Fitting a nanobody to translation initiation factor 2 subunit beta

How can one small binder satisfy oily side chains, charged groups and exposed backbone at once? That is the problem posed by this site on translation initiation factor 2 subunit beta from TACK group archaea, where a partly hydrophobic helix lies beside loops bearing acidic residues.

Target sequence: MVDDYISLLERIKDNLRSEGSGRVSRLEIPSPDIVWVGNRTIIRNFRQIADVIGRDPQRMAVFMGKELATSANLDQEFRLILLGRKDRESIERVIQRYFKEYVICPVCGSPDTKLVKERKVTFLVCEACGARSPVREVK

Starting nanobody: EVQLVESGGGLVQAGESLRLSCAASGSIENALQAGWYRQPPGKQREGVAAIHIFGIIVYAESVKGRFAISKANAKNTVYLQMNSLRPEDTAVYYCKVARGSKRYWGQGTQVTVSS

Computed backbone of the complex, before any changes:
């Protein structure tokens, strides 16, 4: 059972490498590249999304799992694997909420931000306008 | 390399409308951000409206309900429809595009709203 699942993931990995890799521009953030395999949802380009916005893919994965009320794990290539068949609309809404809450400066709208933890409070620090805005913790 | 050219600025009376355009020399379809900033006389540049990746749209509180941002990916153009203009909207308006790690700014277009 587990071996069959892992074998299926390896087949999908090979297919995605041969077909999907040409869609990602080195200078652009791609849309979520979603594949459904059995009772799993896989976001193939999750690492690329996190890298372009300068965010930790593991922290984003935790947020995805919490918002979608499911298990969320990264594989060896930092693709996001969700338990259950999550539809594209739900995945896009959760990613959009992450960008709005943890990336976009609420004062000036710039995406040029970073997260800084001070004691038990995390701040969104805008490098464009200098604003420091508290953000909701993701556990 | 992306170059941005703003147009559509001018002098209008309070309550009137203007539509700003920003023509980009390259694709803006998957840009992290495409939007508008403004610099009022004697003040720091401030954000006005932006379209982010996945279609996330953000407005400054002062323009919500009055301004509408849109983009035409096929024309590589970002628009700002400015309705119910007020004298405090007077500023140089700048187009900005963020693509990957690169940030591009236009030269700006003047909008002046008289009472």
């Amino acid at each position: 059972m587990v071996d069959d699942y892992i074998s299926l993931l390896e087949r999908i990995k090979d297919n995605l490498r041969s077909e999907g890799s040409g869609r990602v521009s080195r200078l652009e953030i791609p849309s979520p590249d979603i594949v459904w395999v059995g009772n799993r949802t896989i976001i193939r380009n999750f690492r690329q999304i996190a890298d372009v916005i300068g965010r930790d893919p593991q922290r984003m994965a935790v947020f995805m799992g919490k918002e979608l009320a499911t298990s969320a794990n990264l594989d060896q290539e930092f693709r996001l694997i969700l338990l259950g068949r999550k539809d594209r609309e739900s995945i896009e809404r959760v990613i959009q909420r992450y960008f709005k809450e943890y990336v976009i400066c609420p004062v000036c709208g710039s995406p040029d931000t970073k997260l800084v933890k001070e004691r038990k409070v995390t701040f969104l620090v805008c490098e464009a306008c200098g604003a420091r805005s508290p953000v909701r913790e993701v556990k | 390399e992306v170059q941005l050219v703003e147009s559509g600025g001018g002098l209008v009376q309070a309550g009137e409308s203007l539509r700003l355009s920003c023509a980009a020399s390259g694709s803006i379809e998957n840009a992290l951000q495409a939007g508008w900033y403004r610099q009022p006389p004697g003040k720091q540049r401030e954000g006005v409206a932006a379209i982010h990746i996945f279609g996330i749209i953000v407005y400054a509180e002062s323009v919500k309900g009055r301004f509408a941002i849109s983009k035409a990916n096929a024309k590589n153009t970002v628009y700002l429809q400015m309705n119910s203009l007020r004298p405090e909207d007077t500023a140089v308006y700048y187009c900005k595009v963020a693509r990957g790690s690169k940030r591009y700014w236009g030269q700006g277009t003047q909008v002046t709203v008289s009472s």

All structures and binding effects here come from computation, not from experiment. Residues are numbered sequentially along each chain, without an antibody numbering scheme. Each mutant is made from, and compared with, the template: the best design so far, initially the starting nanobody. CDR1, CDR2 and CDR3 are its binding loops.

Problem: In CDR3, Lys96 forms a salt bridge with target Asp112, and Arg99 forms one with target Glu28. What do K96D and R99F do together?

Solution: Predicted affinity falls, and the mutant has no reliable placement on the target. Removing positive partners from both acids is a plausible cause, though the two effects cannot be separated.

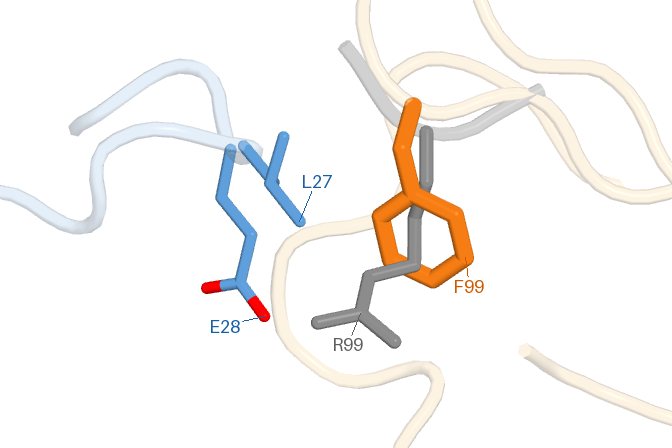
R99F is overlaid on the template's pose near target Leu27 and Glu28, with the old side chain gray, the new one orange and target residues blue. In every panel, a dashed line is a polar contact in that particular model; a bond that most other predictions lack is treated as absent in the text.

Problem: Ala98 in CDR3 makes no consistent contact with the target. How does A98F fare?

Solution: Predicted binding is weaker, and the binding geometry is uncertain. The ring may be hard to accommodate in this template, but the contacts offer no clear explanation.

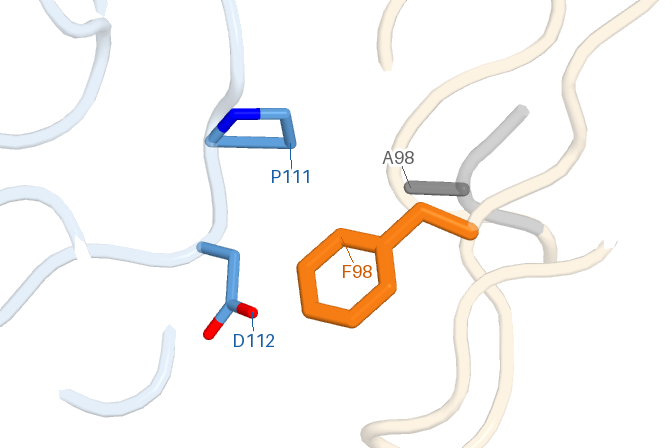
A98F is shown with target Pro111 and Asp112.

Problem: In CDR3, Gly100 grazes target Val52, while Arg103 lies against target Asp112 and pairs with its charge. What follows from G100L with R103L?

Solution: Predicted affinity falls sharply, leaving no dependable model of the complex. The missing charge, new bulk in place of a flexible glycine, or both could be responsible.

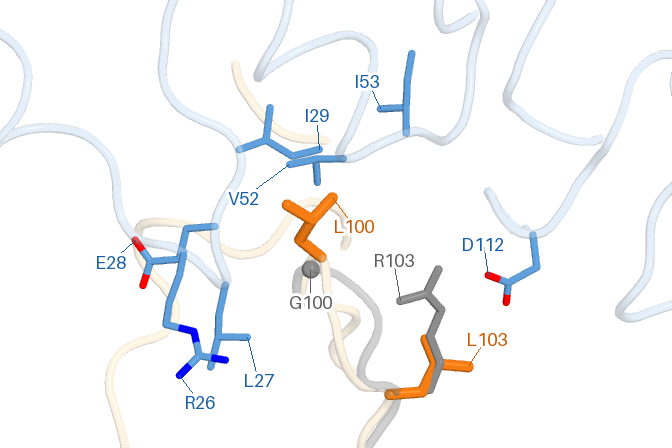
G100L and R103L are overlaid on the template's pose, with target residues including Leu27, Glu28, Val52 and Asp112.

Problem: R99E reverses the charge of the binder residue paired with target Glu28. What is the effect?

Solution: The mutation is expected to reduce affinity greatly. Its contacts cannot be assigned with confidence, but an acid facing Glu28 would probably turn attraction into repulsion.

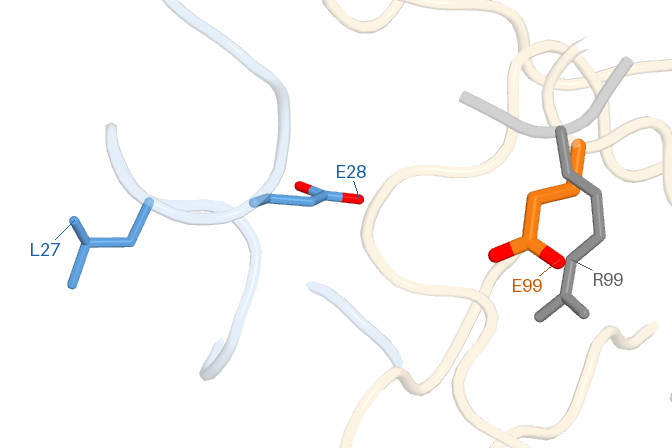
R99E is shown with target Leu27 and Glu28.

Problem: What happens when K96V alone replaces the lysine paired with target Asp112?

Solution: Predicted binding weakens, and no trustworthy pose emerges. Valine, like aspartate, lacks lysine's reach and amino group, which may be what suits this polar target loop.

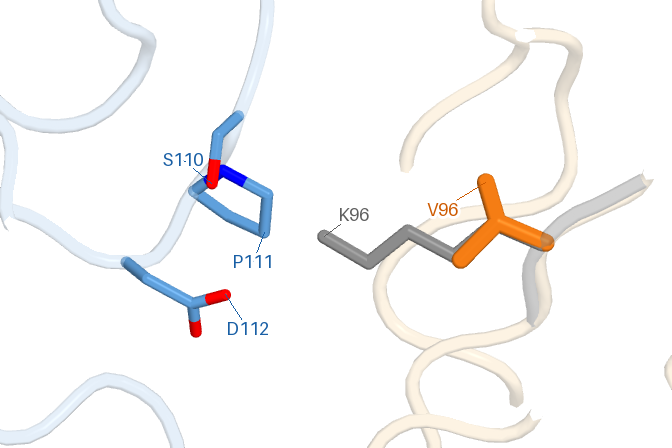
K96V is overlaid on the template's pose near target Ser110, Pro111 and Asp112.

Problem: G100F puts a ring on the residue that brushes target Val52, and R103G removes a side chain paired with target Asp112. How does the combination fare?

Solution: Predicted binding is much weaker, with the nanobody's position unresolved. As in the double leucine mutant, bulk at binder position 100 accompanies lost charge at 103, so either may be at fault.

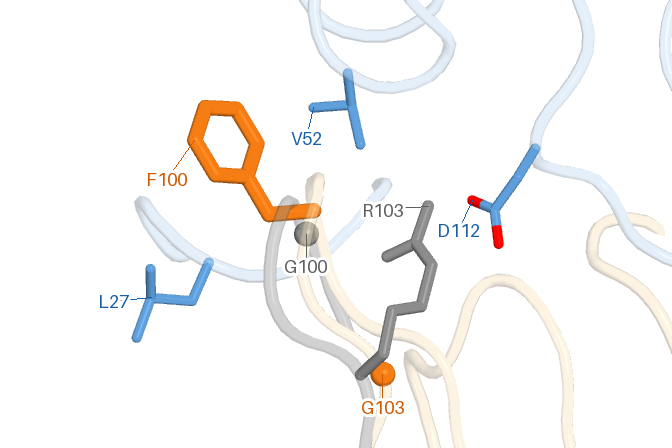
G100F and R103G are overlaid on the template's pose near target Leu27, Val52 and Asp112.

Problem: Phe54 in CDR2 rests against Ile95 and Gln96 of the target helix. What does F54S do?

Solution: Predicted affinity falls steeply, and the complex cannot be modelled with confidence. Small, polar serine probably leaves bare a surface that the ring shields from water.

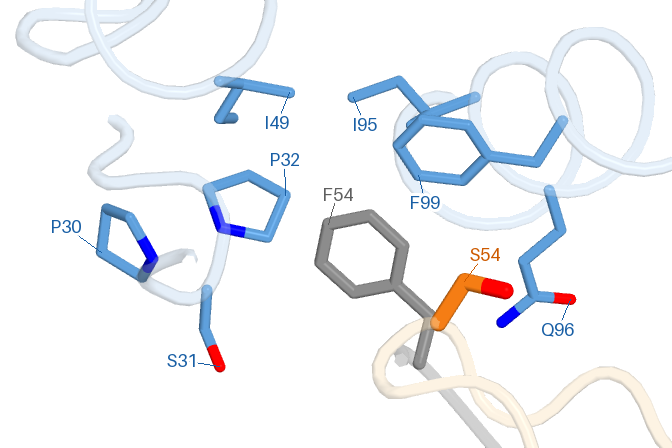
F54S is overlaid on the template's pose, with target residues including Pro32, Ile95, Gln96 and Phe99.

Problem: Ile56 in CDR2 contacts target Gln96 and Phe99, while Ala98 in CDR3 has no regular partner. What comes of I56M with A98F?

Solution: Predicted affinity rises, and both mutations enter the template. Met56 keeps isoleucine's partners and also reaches target Lys100, while Phe98 lies against target Pro111 and Asp112. The nanobody shifts: its framework Tyr37 hydrogen-bonds to the backbone of target Cys108, and its Ile53 gains contact with target Ile95 and a backbone hydrogen bond to Gln96. Binder His52 loses its hydrogen bond to target Gly109, and binder Lys96 loses its salt bridge.

Since A98F alone lowers predicted affinity, flexible methionine may permit a seating that makes room for the ring. I56M is not tested alone, so its independent effect is unknown.

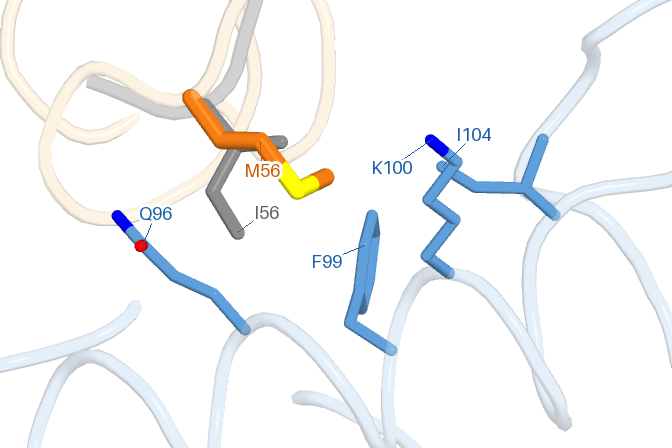
I56M is shown near target Gln96, Phe99, Lys100 and Ile104, with the earlier binder overlaid on the mutant's pose.

Problem: Val58 in CDR2 now only skims target Ile104. What is the effect of V58L?

Solution: Predicted binding is much stronger, and this mutant becomes the template. Leu58 meets target Lys100, the pose shifts, and binder Arg103 gives up a hydrogen bond to the backbone of target Glu127. Leucine's extra reach may let it cover the hydrocarbon stem of the lysine, although the shift could also contribute.

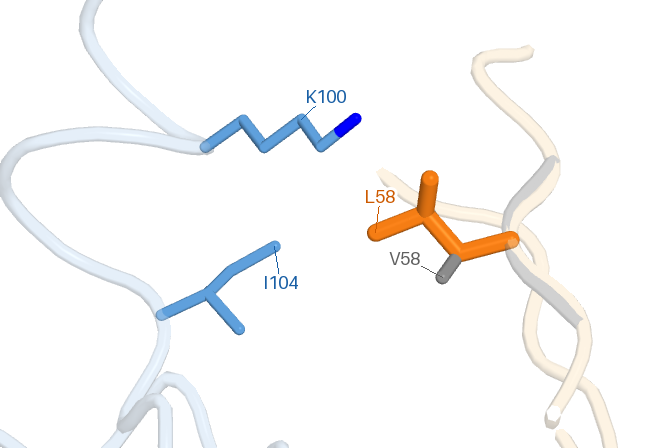
V58L is shown near target Lys100 and Ile104, with the earlier binder overlaid on the mutant's pose.

Problem: Binder Arg103 touches target Ala128 and Asp112, forming a salt bridge with the latter. How does R103Y compare?

Solution: It is expected to reduce affinity substantially. The nanobody adopts a different pose, with Tyr103 against target Asp112 and hydrogen-bonded to Ser110. A neutral hydrogen bond seems a poor replacement for the charge pair, consistent with the earlier mutants lacking this arginine.

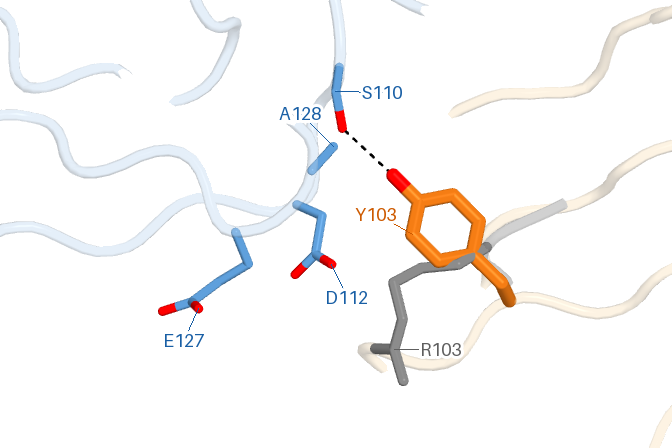
R103Y is shown with target Ser110, Asp112, Glu127 and Ala128.

Problem: His52 in CDR2 sits against target Phe99 and Ile104. What does H52Y change?

Solution: Predicted affinity rises markedly, and the template takes on the mutation. Tyr52 retains both contacts and hydrogen-bonds to the backbone of target Gly109, while binder Arg103 loses its close packing on Asp112 but keeps the salt bridge. The longer aromatic side chain probably reaches a backbone group that histidine no longer can in the shifted pose.

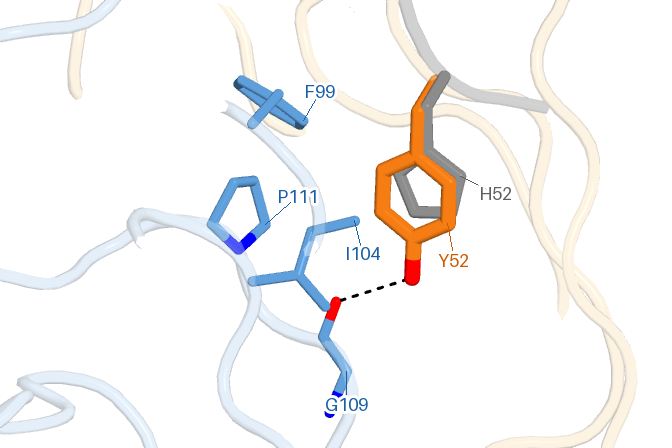
H52Y is shown with target Phe99, Ile104, Gly109 and Pro111.

Problem: Binder Phe54 now lies among target Ile29, Pro32, Glu92, Ile95 and Gln96, its backbone hydrogen-bonded to Gln96. What does F54W do?

Solution: Predicted binding is far weaker, with no convincing placement of the nanobody. Tryptophan's double ring may be too large for a recess that phenylalanine already fills.

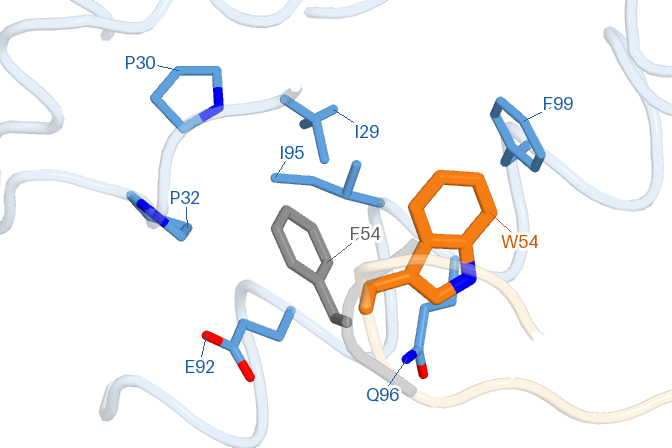
F54W is overlaid on the template's pose, with target residues including Ile29, Pro32, Glu92, Ile95 and Gln96.

Problem: Binder Arg99 leans on target Leu27 and pairs with Glu28. What follows from R99K?

Solution: Predicted affinity is about the same, and the template keeps arginine. Lys99 preserves the salt bridge and rests against Glu28 instead of Leu27. Taken with R99E, this suggests that positive charge matters more than the exact group carrying it.

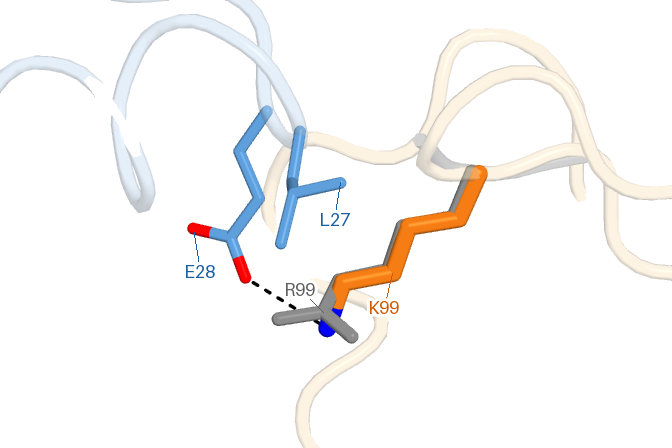
R99K is shown with target Leu27 and Glu28.

Problem: Ile53 in CDR2 contacts target Ile29, Ile95, Gln96 and Phe99, while binder Arg103 pairs with target Asp112 and touches Ala128. How do I53E and R103F fare together?

Solution: A large fall in affinity is predicted, and the new contacts are uncertain. Burying an acid among hydrophobic residues and removing a salt bridge could each be costly, but this mutant cannot divide the blame.

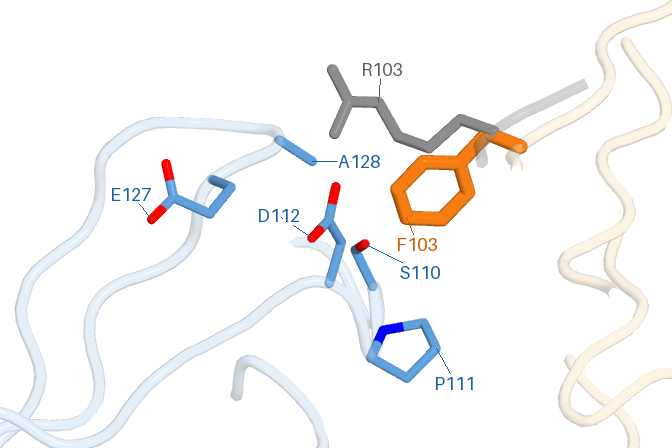
R103F is overlaid on the template's pose, with target residues including Ser110, Asp112 and Ala128.

Problem: Ser27 in CDR1 makes glancing contact with target Glu28. What is the effect of S27K?

Solution: Predicted binding hardly changes, so serine stays. Lys27 also just brushes Glu28 and forms no salt bridge. A charge at this margin probably remains mostly surrounded by water.

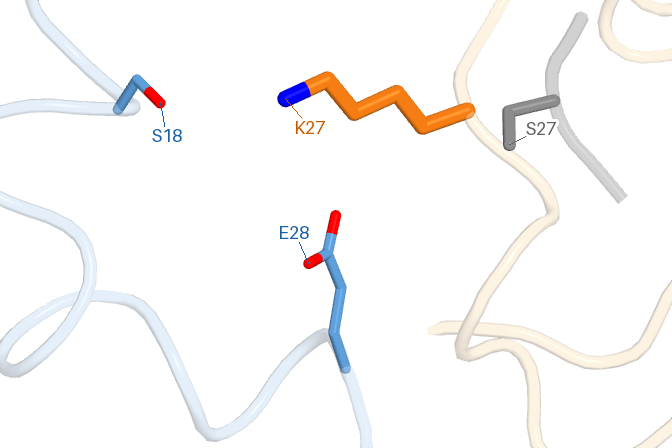
S27K is shown with target Ser18 and Glu28.

Problem: F54Y adds a hydroxyl to the binder ring lodged between target Ile29, Pro32 and the helix around Ile95. What results?

Solution: The mutation is expected to reduce affinity severely, and the modelled pose is unreliable. The hydroxyl may crowd the recess or be buried without a partner. Together with serine and tryptophan, tyrosine points to narrow limits on size and polarity here.

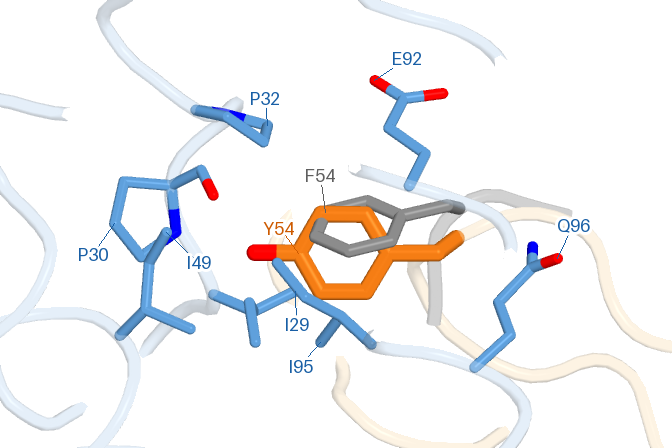
F54Y is overlaid on the template's pose, with target residues including Ile29, Pro32, Ile49, Glu92 and Ile95.

Problem: Binder Gly100 now lightly touches target Arg26 and Leu27. What does G100I do by itself?

Solution: Predicted affinity falls a long way, even though Ile100 gains packing against target Leu27 and Val52. These contacts do not explain the loss. CDR3 may need a backbone shape that glycine adopts easily, which would also fit the mutants carrying leucine or phenylalanine here.

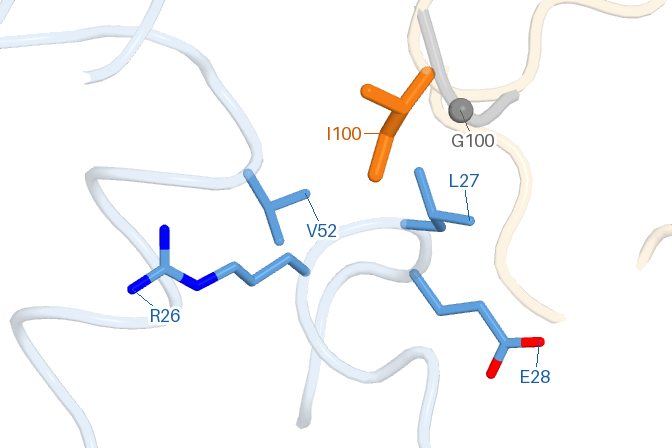
G100I is shown with target Arg26, Leu27, Glu28 and Val52.

Problem: Asn30 in CDR1 lies against target Glu28 and Ile29, sharing a backbone-to-backbone hydrogen bond with Ile29. How does N30K compare?

Solution: Predicted affinity stays roughly level, and the mutation is not kept. Lys30 makes the same contacts and adds no salt bridge. The position probably tolerates the swap because its hydrogen bond uses only the main chain.

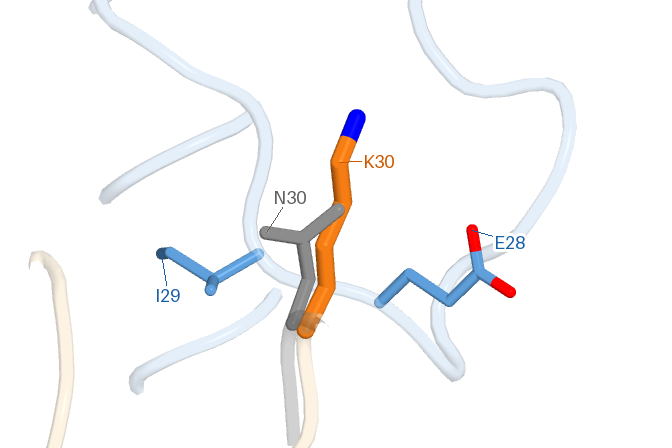
N30K is shown with target Glu28 and Ile29.

The best design overall carries H52Y, I56M, V58L and A98F. Its interface is modelled with confidence, and its predicted binding is far stronger than that of the starting nanobody.

Final sequence: EVQLVESGGGLVQAGESLRLSCAASGSIENALQAGWYRQPPGKQREGVAAIYIFGMILYAESVKGRFAISKANAKNTVYLQMNSLRPEDTAVYYCKVFRGSKRYWGQGTQVTVSS

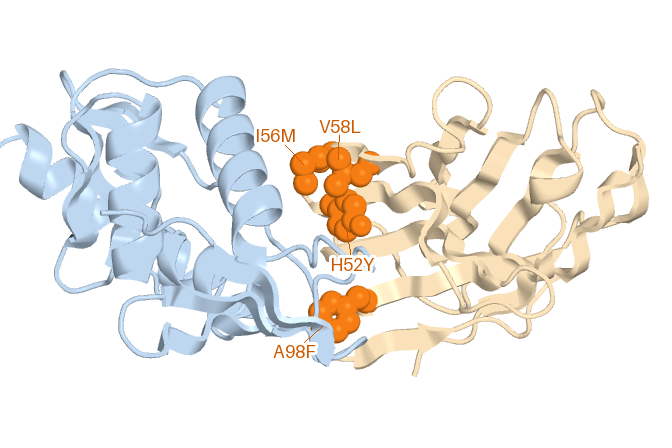
The whole final complex shows the target in pale blue and the binder in pale orange, with side chains that differ from the start as orange spheres.

What, then, does this target want from a binder? The predictions favor a hydrophobic CDR2 against the target helix: Ile53 and Phe54 near target Ile29 and Ile95, with Met56 and Leu58 reaching target Lys100. At binder position 52 they favor tyrosine, which combines ring packing with a hydrogen bond to the target backbone. Binder Gln33 and Tyr37 bond to that same stretch of backbone.

In CDR3, the predictions favor arginine or lysine at 99 for target Glu28, arginine at 103 for target Asp112, and lysine at 96, which ends up hydrogen-bonded to target Ser110. Binder Phe98 is supported only in the company of Met56. Extra positive charge at binder positions 27 or 30 brings no clear predicted gain. The changes they advise against are removing or reversing these CDR3 charges, adding bulk at Gly100, and making Phe54 smaller, larger or more polar.